A methionine on a loop of the TfoX N-terminal domain-containing protein sat at the heart of this binding site, with side chains from two helices of a 69-residue minibinder gathered around it. A series of trials altered that binder. All the structures and binding effects described here were computed, and confirming them would take experiments.

The target sequence: MAAPISSEDALERWDLLAAELGDPAISRSRMMGRPILTREGTMFACLNGDSVGFKLGAGTPEHDGALDVPGAELFDPSGKGRPFKDWVSIPLAEAEQWLPFAQCAVMHVAGSEAGSESEAESGSARGA

The starting binder: QSLQELLKKYGPKGVIDIIQNTLNKIINSILLTLQRIKKKYKGSKEVDKIVEELVDILYDMWLKVENLQ

Predicted structure:
């Protein structure tokens, strides 16, 4: 199965997302033909067609909040109905939600850092 | 003896992250090799079928790596 084609608009919004994160620990790479973002080598975001999957952790408020976004679903890049349990896919129609959830995903993959929760301000799903 | 050193330096979660990242890199490397094979034998239905089946296995591996917890 080839990776789904990303539209020009999705690619543009993905490039903006990567630039807006601004964290020097974040790198761009590819996985199974898809653009990804990694933080210190750990993948936390994946552009799949016109949606972005974010690693938020099953059972977290951020994961629950992401699933409430219109058109969101568990990230299932193979299309076989076997989703990545920790990942939520958010469609291009909701791309203004990409940065907040990317910031949540960054914090999730950094989440073994002791005690410092600088981004737990307004509900569960606010980015950073 | 390097596993025990890695556990000491990074803890269990850090070691799992390293293993996951390494496995994902291997999966991606295999995909690139399969893409080169498909390009070299462009037009072969036999090669296309074999490559498709192997890519499907790579997706199953990727799923399992990301669901290790």
């Amino acid at each position: 199965m080839a990776a789904p084609i990303s539209s020009e608009d999705a690619l543009e919004r993905w490039d903006l997302l990567a630039a807006e994160l601004g964290d020097p620990a974040i790198s761009r790479s590819r996985m199974m033909g898809r653009p990804i973002l990694t933080r210190e080598g750990t993948m936390f975001a994946c552009l799949n067609g016109d949606s972005v999957g974010f690693k938020l952790g099953a059972g977290t408020p951020e994961h629950d909040g992401a699933l409430d976004v219109p058109g969101a679903e568990l990230f299932d890049p193979s299309g076989k109905g076997r989703p990545f349990k920790d990942w939520v896919s958010i469609p291009l129609a909701e791309a203004e939600q990409w940065l907040p959830f990317a910031q949540c995903a960054v914090m999730h993959v950094a989440g073994s850092e002791a005690g410092s929760e600088s981004e737990a301000e307004s509900g569960s799903a606010r980015g950073a | 003896q390097s596993l025990q050193e890695l556990l000491k330096k990074y803890g269990p979660k850090g070691v799992i992250d390293i293993i996951q990242n390494t496995l994902n890199k291997i999966i991606n490397s295999i995909l690139l090799t399969l893409q080169r094979i498909k390009k070299k034998y462009k037009g072969s239905k036999e090669v296309d079928k074999i490559v498709e089946e192997l890519v499907d296995i790579l997706y199953d591996m990727w799923l399992k790596v990301e669901n290790l917890q």

At the start, the binder's second helix lay against target Met31 and Met32. Its third helix carried Tyr59, Trp62 and Glu66 across a target surface that included Met43, Pro77, Phe84 and Trp87. Each trial was compared with the parent sequence, meaning the best design so far, and only changes that improved on it were carried forward.

Carrying leucine 58 to isoleucine and glutamate 66 to glutamine, the binder in the first trial was predicted to bind less well than the parent sequence. Ile58 touched target Met32 as leucine had. Gln66 stayed against target Met43 and Phe84 but lost the hydrogen bond to Trp87. That loss was a plausible cause, though the paired changes left the blame uncertain.

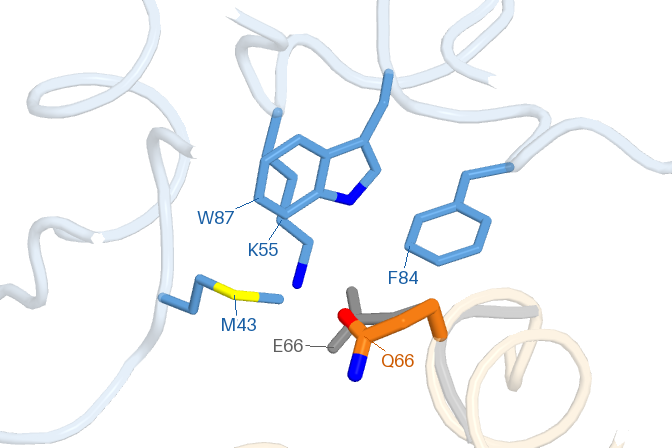
Glutamate 66 to glutamine, with the old side chain in gray, the new one in orange, and target Met43, Lys55, Phe84 and Trp87 in blue. Each close-up shows one of several predicted models, with close polar atoms joined by dashes; the text goes by what most predictions agree on, which may be fewer bonds.

The model indicated that asparagine 21 to serine left the interface about as strong as before. Asn21 had hydrogen-bonded to target Thr42 and the backbone of Gly41, while the shorter serine only grazed Gly41. Those bonds apparently added little, perhaps because water could satisfy the same groups.

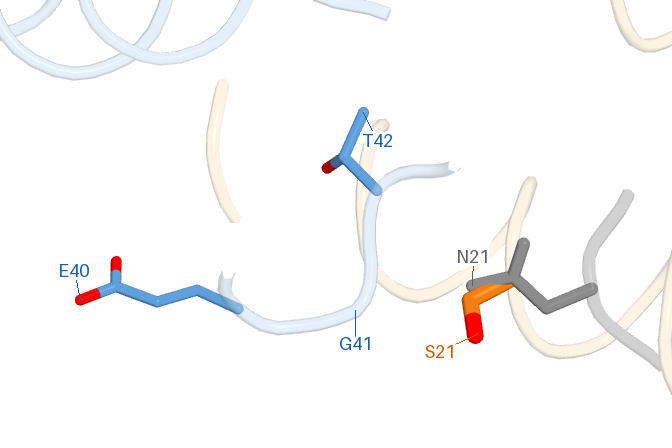
Asparagine 21 to serine beside target Glu40, Gly41 and Thr42.

With aspartate 17 to asparagine and leucine 31 to valine, predicted binding moved neither up nor down. Asn17 gained a hydrogen bond to target Thr42, and Val31 still reached target Met32. Binder Tyr59 traded its hydrogen bond to target Arg34 for one to the Ser78 backbone, so gains and losses may have cancelled.

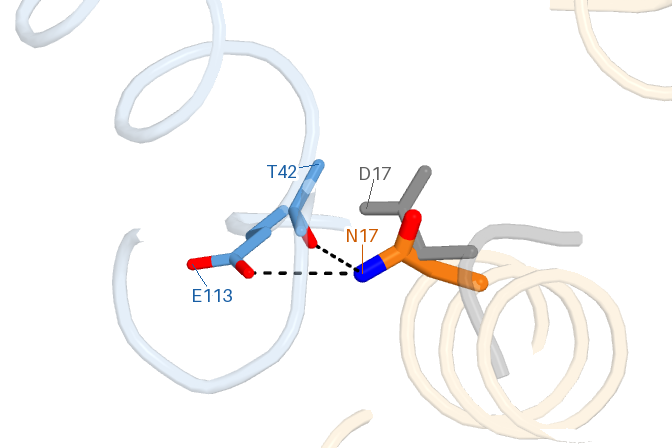
Aspartate 17 to asparagine near target Thr42 and Glu113.

Aspartate 17 to glutamine and asparagine 28 to aspartate, applied together, yielded a tighter predicted binder, which became the parent sequence. Where Asp17 had only brushed target Thr42, the longer glutamine rested against it and hydrogen-bonded to the backbone of Val109. Asp28 kept its contact with target Met31 and its bond to the Met32 backbone, but lost the bond to the Arg30 backbone. The extra reach at position 17 may have helped, although neither change was tested alone.

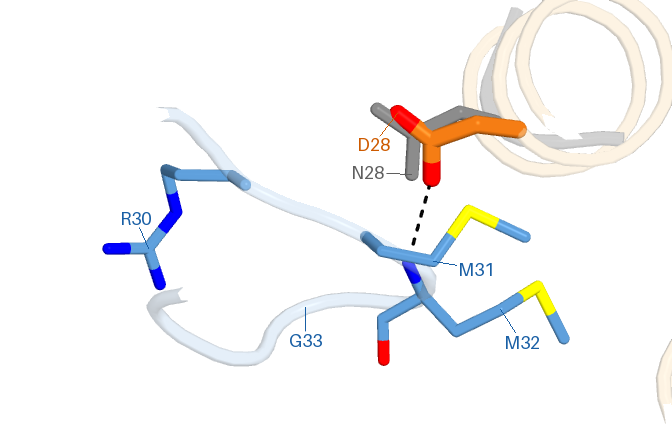
Asparagine 28 to aspartate against target Arg30, Met31, Met32 and Gly33.

Set against that parent sequence, asparagine 21 to leucine with leucine 58 to tyrosine came out far worse in predicted binding. Tyr58 settled against target Met32, but Leu21 lost the hydrogen bonds to target Gly41 and Thr42. Serine had given those up harmlessly, so the wider disturbance seemed a likelier cause: binder Ile27 and Asp28 came off target Met31, and binder Gln17 lost its bond to target Val109. New contacts elsewhere evidently did not compensate.

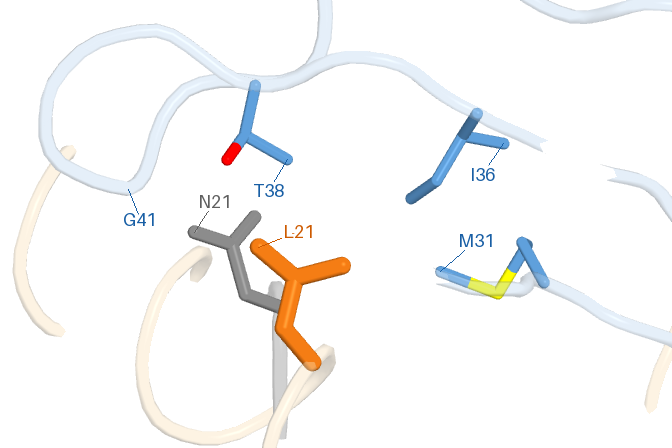
Asparagine 21 to leucine near target Met31, Ile36, Thr38 and Gly41, with the old binder laid onto the new pose.

With tryptophan 62 changed to arginine, the binder was severely impaired in predicted binding. Trp62 had spread its rings across target Met31, Met32, Met43, Pro77 and Phe84, and the arginine variant could not be placed reliably on the target. A flexible, charged side chain was presumably a poor substitute for a broad aromatic surface among such oily neighbors.

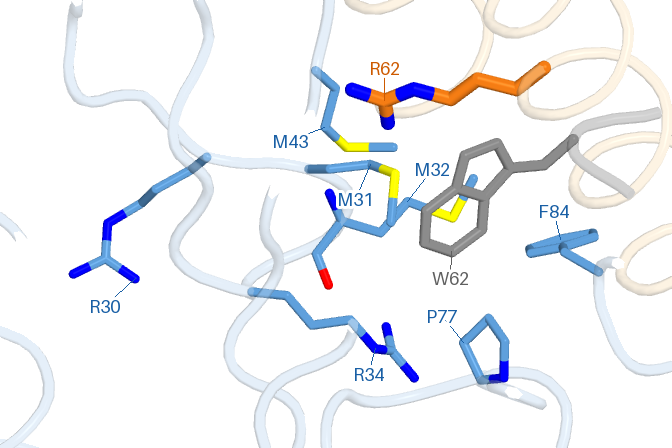
Tryptophan 62 to arginine among target Met31, Met32, Arg34, Met43, Pro77 and Phe84.

According to the model, glutamate 52 to methionine with glutamate 66 to leucine greatly weakened the interface. Position 52 lost only a glancing contact with target Met1. Glu66, however, had formed a salt bridge to target Lys55 and a hydrogen bond to Trp87, neither of which a leucine side chain could make. Leu66 merely skimmed target Met31, the binder shifted, and its residues 17 and 21 lost their hydrogen bonds. Position 66 was the stronger suspect.

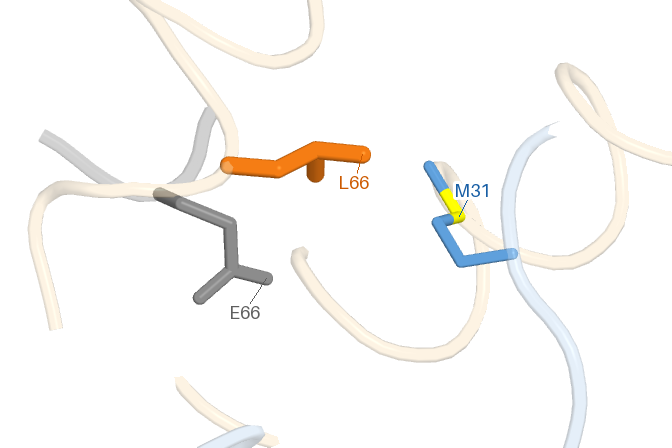
Glutamate 66 to leucine near target Met31, with the old binder superimposed on the new pose.

Leucine 63 to alanine sent predicted binding upward, and the change joined the parent sequence. Alanine kept leucine's contacts with target Arg82 and Phe84. Meanwhile, binder Asp56 gained a salt bridge and a backbone hydrogen bond to that arginine, and binder Tyr59 regained contact with target Pro77. Removing bulk probably let the third helix and this target loop fit together more closely.

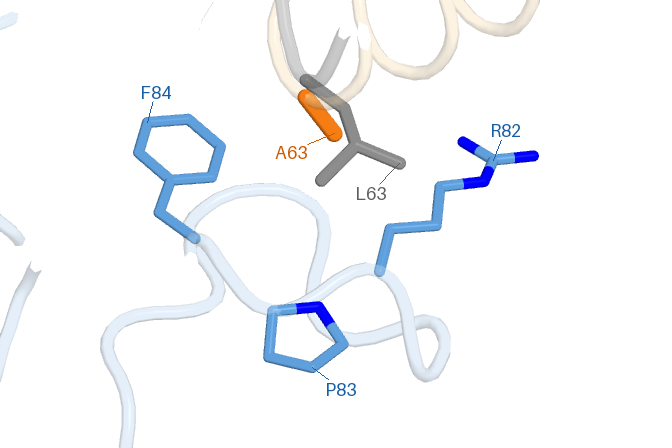
Leucine 63 to alanine facing target Arg82, Pro83 and Phe84.

Glutamate 66 to arginine, made alone, produced a far looser binder in the prediction. Arg66 lay against target Met43 and Phe84 without the hydrogen bond to Trp87, and the binder's second helix lost contacts with target Thr42 and Lys55. Arginine could not accept a hydrogen bond from tryptophan, and its positive charge may have repelled the nearby lysine. Together with the glutamine and leucine variants, this suggested a need for an acidic hydrogen-bond acceptor here.

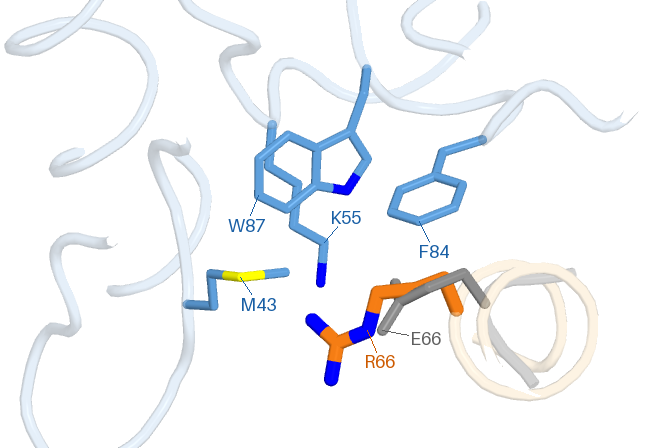
Glutamate 66 to arginine beside target Met43, Lys55, Phe84 and Trp87.

Compared with the parent sequence, asparagine 24 to aspartate plus aspartate 56 to leucine was computed to bind about equally well. Asp24 remained against target Met31. Leu56 exchanged salt bridges to target Lys80 and Arg82 for contact with Met1 and Lys80. Either the nonpolar contact made up the difference, or those bridges had been worth little.

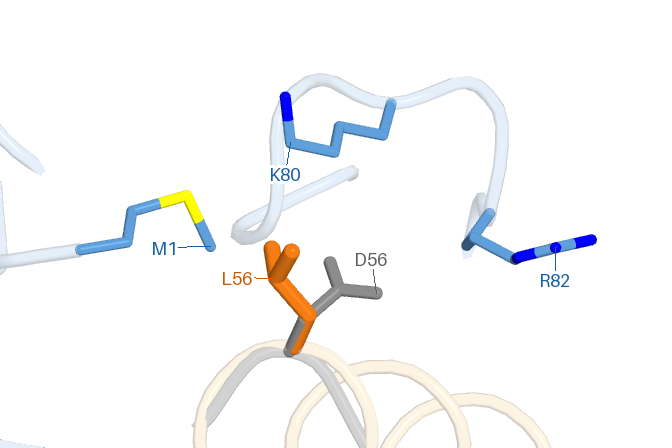
Aspartate 56 to leucine near target Met1, Lys80 and Arg82.

Bearing aspartate 28 to phenylalanine and leucine 31 to phenylalanine, the binder was essentially unchanged in expected affinity. Phe28 gave up the hydrogen bond to the target's Met32 backbone and leaned on Arg30 and Met31, while binder Phe31 covered target Met32 and Gly33. This stretch seemed to have room for aromatic rings without rewarding them.

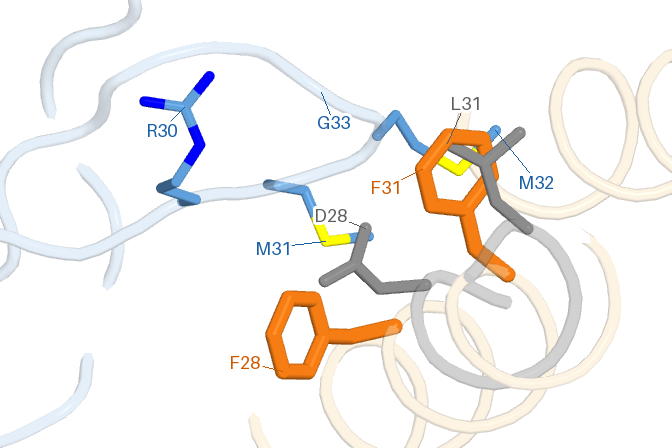
Aspartate 28 to phenylalanine and leucine 31 to phenylalanine along target Arg30, Met31, Met32 and Gly33.

The model found that asparagine 24 to tryptophan with aspartate 60 to tryptophan left binding much as it was. Trp24 extended beyond target Met31 to Ile36, Thr38 and Met43, and hydrogen-bonded to the Gly41 backbone. Trp60 lost the aspartate's salt bridge to target Arg82 and scarcely reached that residue. A gain at one position could have masked a loss at the other, but this trial could not separate them.

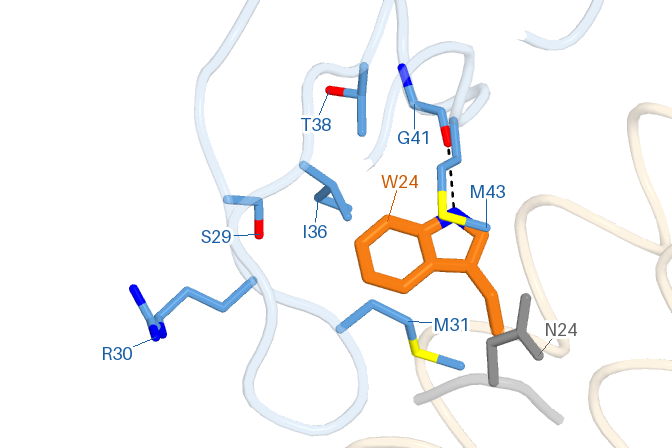
Asparagine 24 to tryptophan among target Met31, Ile36, Thr38, Gly41 and Met43.

For glutamine 17 to methionine with leucine 31 to tryptophan, predicted binding stayed level. Met17 lost the hydrogen bond to the target's Val109 backbone but lay along Thr42, Val109 and Ser112. Trp31 covered target Met32 and Gly33, as phenylalanine had. Side-chain length may therefore have mattered more at position 17 than that particular bond.

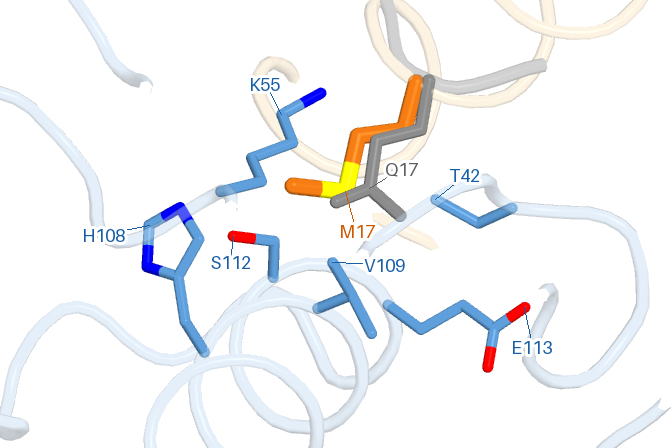
Glutamine 17 to methionine near target Thr42, Lys55, Val109 and Ser112.

Tyrosine 10 to histidine gave a binder predicted to be equivalent to the parent sequence. From the first helix, both rings made only faint contact with target Ser112 and Glu113, and histidine also brushed Gly115. Such a peripheral position probably had little to gain or lose.

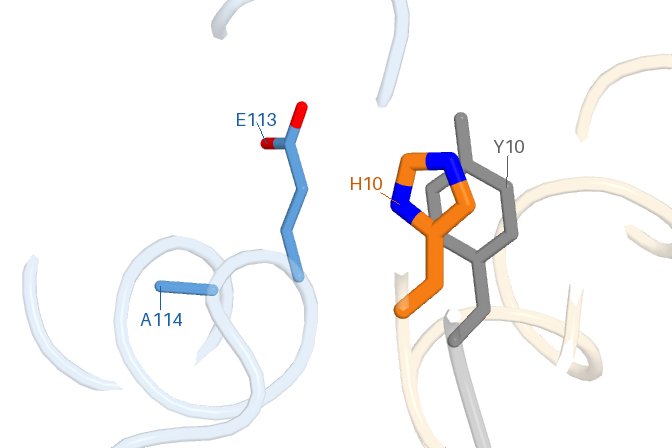
Tyrosine 10 to histidine beside target Glu113 and Ala114.

Relative to the parent sequence, glutamate 52 to leucine with aspartate 60 to glutamine came out about even in modelled binding. Leu52 touched target Met1 as glutamate had. Gln60 stayed against target Arg82 without the salt bridge, and binder Asp56 lost its backbone hydrogen bond to the same arginine. Once again, an individual charge pair on this loop appeared dispensable.

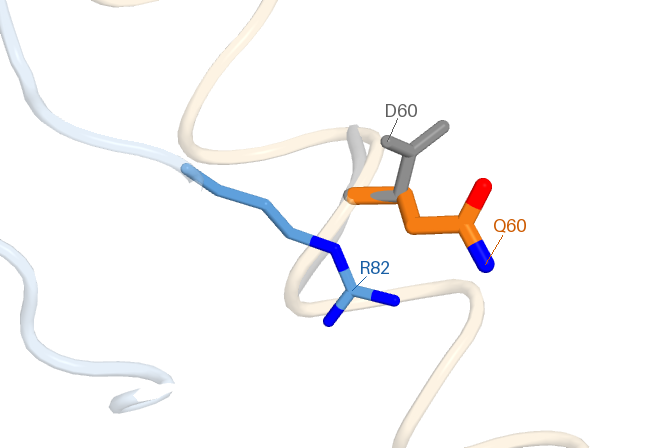
Aspartate 60 to glutamine next to target Arg82.

Carrying lysine 9 to methionine, the binder showed no real change in predicted binding. Neither side chain made lasting contact with the target from this spot on the first helix, which likely explained the indifference.

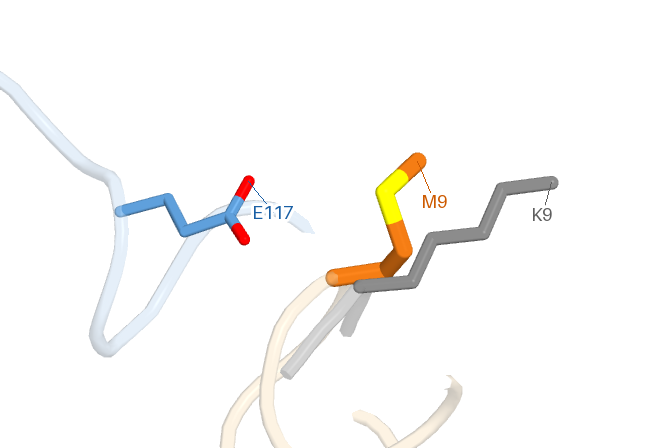
Lysine 9 to methionine, shown with target Glu117.

The best design overall combined aspartate 17 to glutamine, asparagine 28 to aspartate and leucine 63 to alanine. It was predicted to bind far better than the starting binder, and its interface was modelled with confidence.

Its sequence: QSLQELLKKYGPKGVIQIIQNTLNKIIDSILLTLQRIKKKYKGSKEVDKIVEELVDILYDMWAKVENLQ

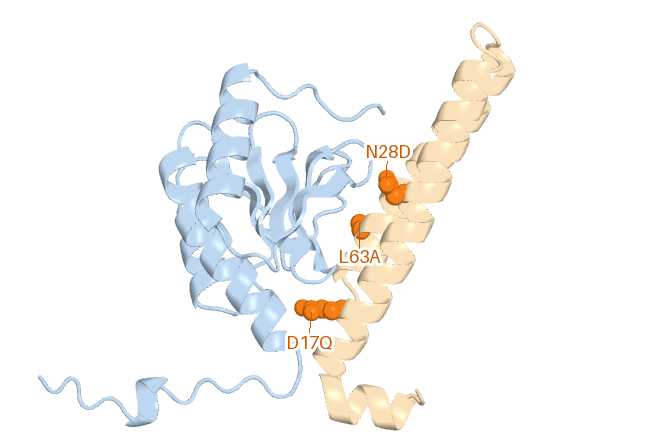
The whole final complex, with the target in pale blue, the binder in pale orange and the side chains that differ from the start as orange spheres.

Above all, the predictions favored two features of the binder's third helix: tryptophan at 62, filling the target's methionine-rich patch, and glutamate at 66, accepting a hydrogen bond from target Trp87 near Lys55. They also preferred a small side chain at 63, facing target Arg82 and Phe84. Binder Tyr59 made broad contact but was never varied, so its importance remained untested. On the second helix, glutamine at 17 and aspartate at 28 were favored as a pair, possibly because a longer side chain at 17 could reach target Val109, though each could be replaced without a clear predicted cost.

Extra aromatic bulk at binder positions 24, 28 and 31 brought no net gain in the combinations tried, and the salt bridges from 56 and 60 seemed individually optional. The changes to avoid, by these predictions, were a charged residue in place of Trp62, any loss of the acid at 66, and leucine at 21 combined with tyrosine at 58.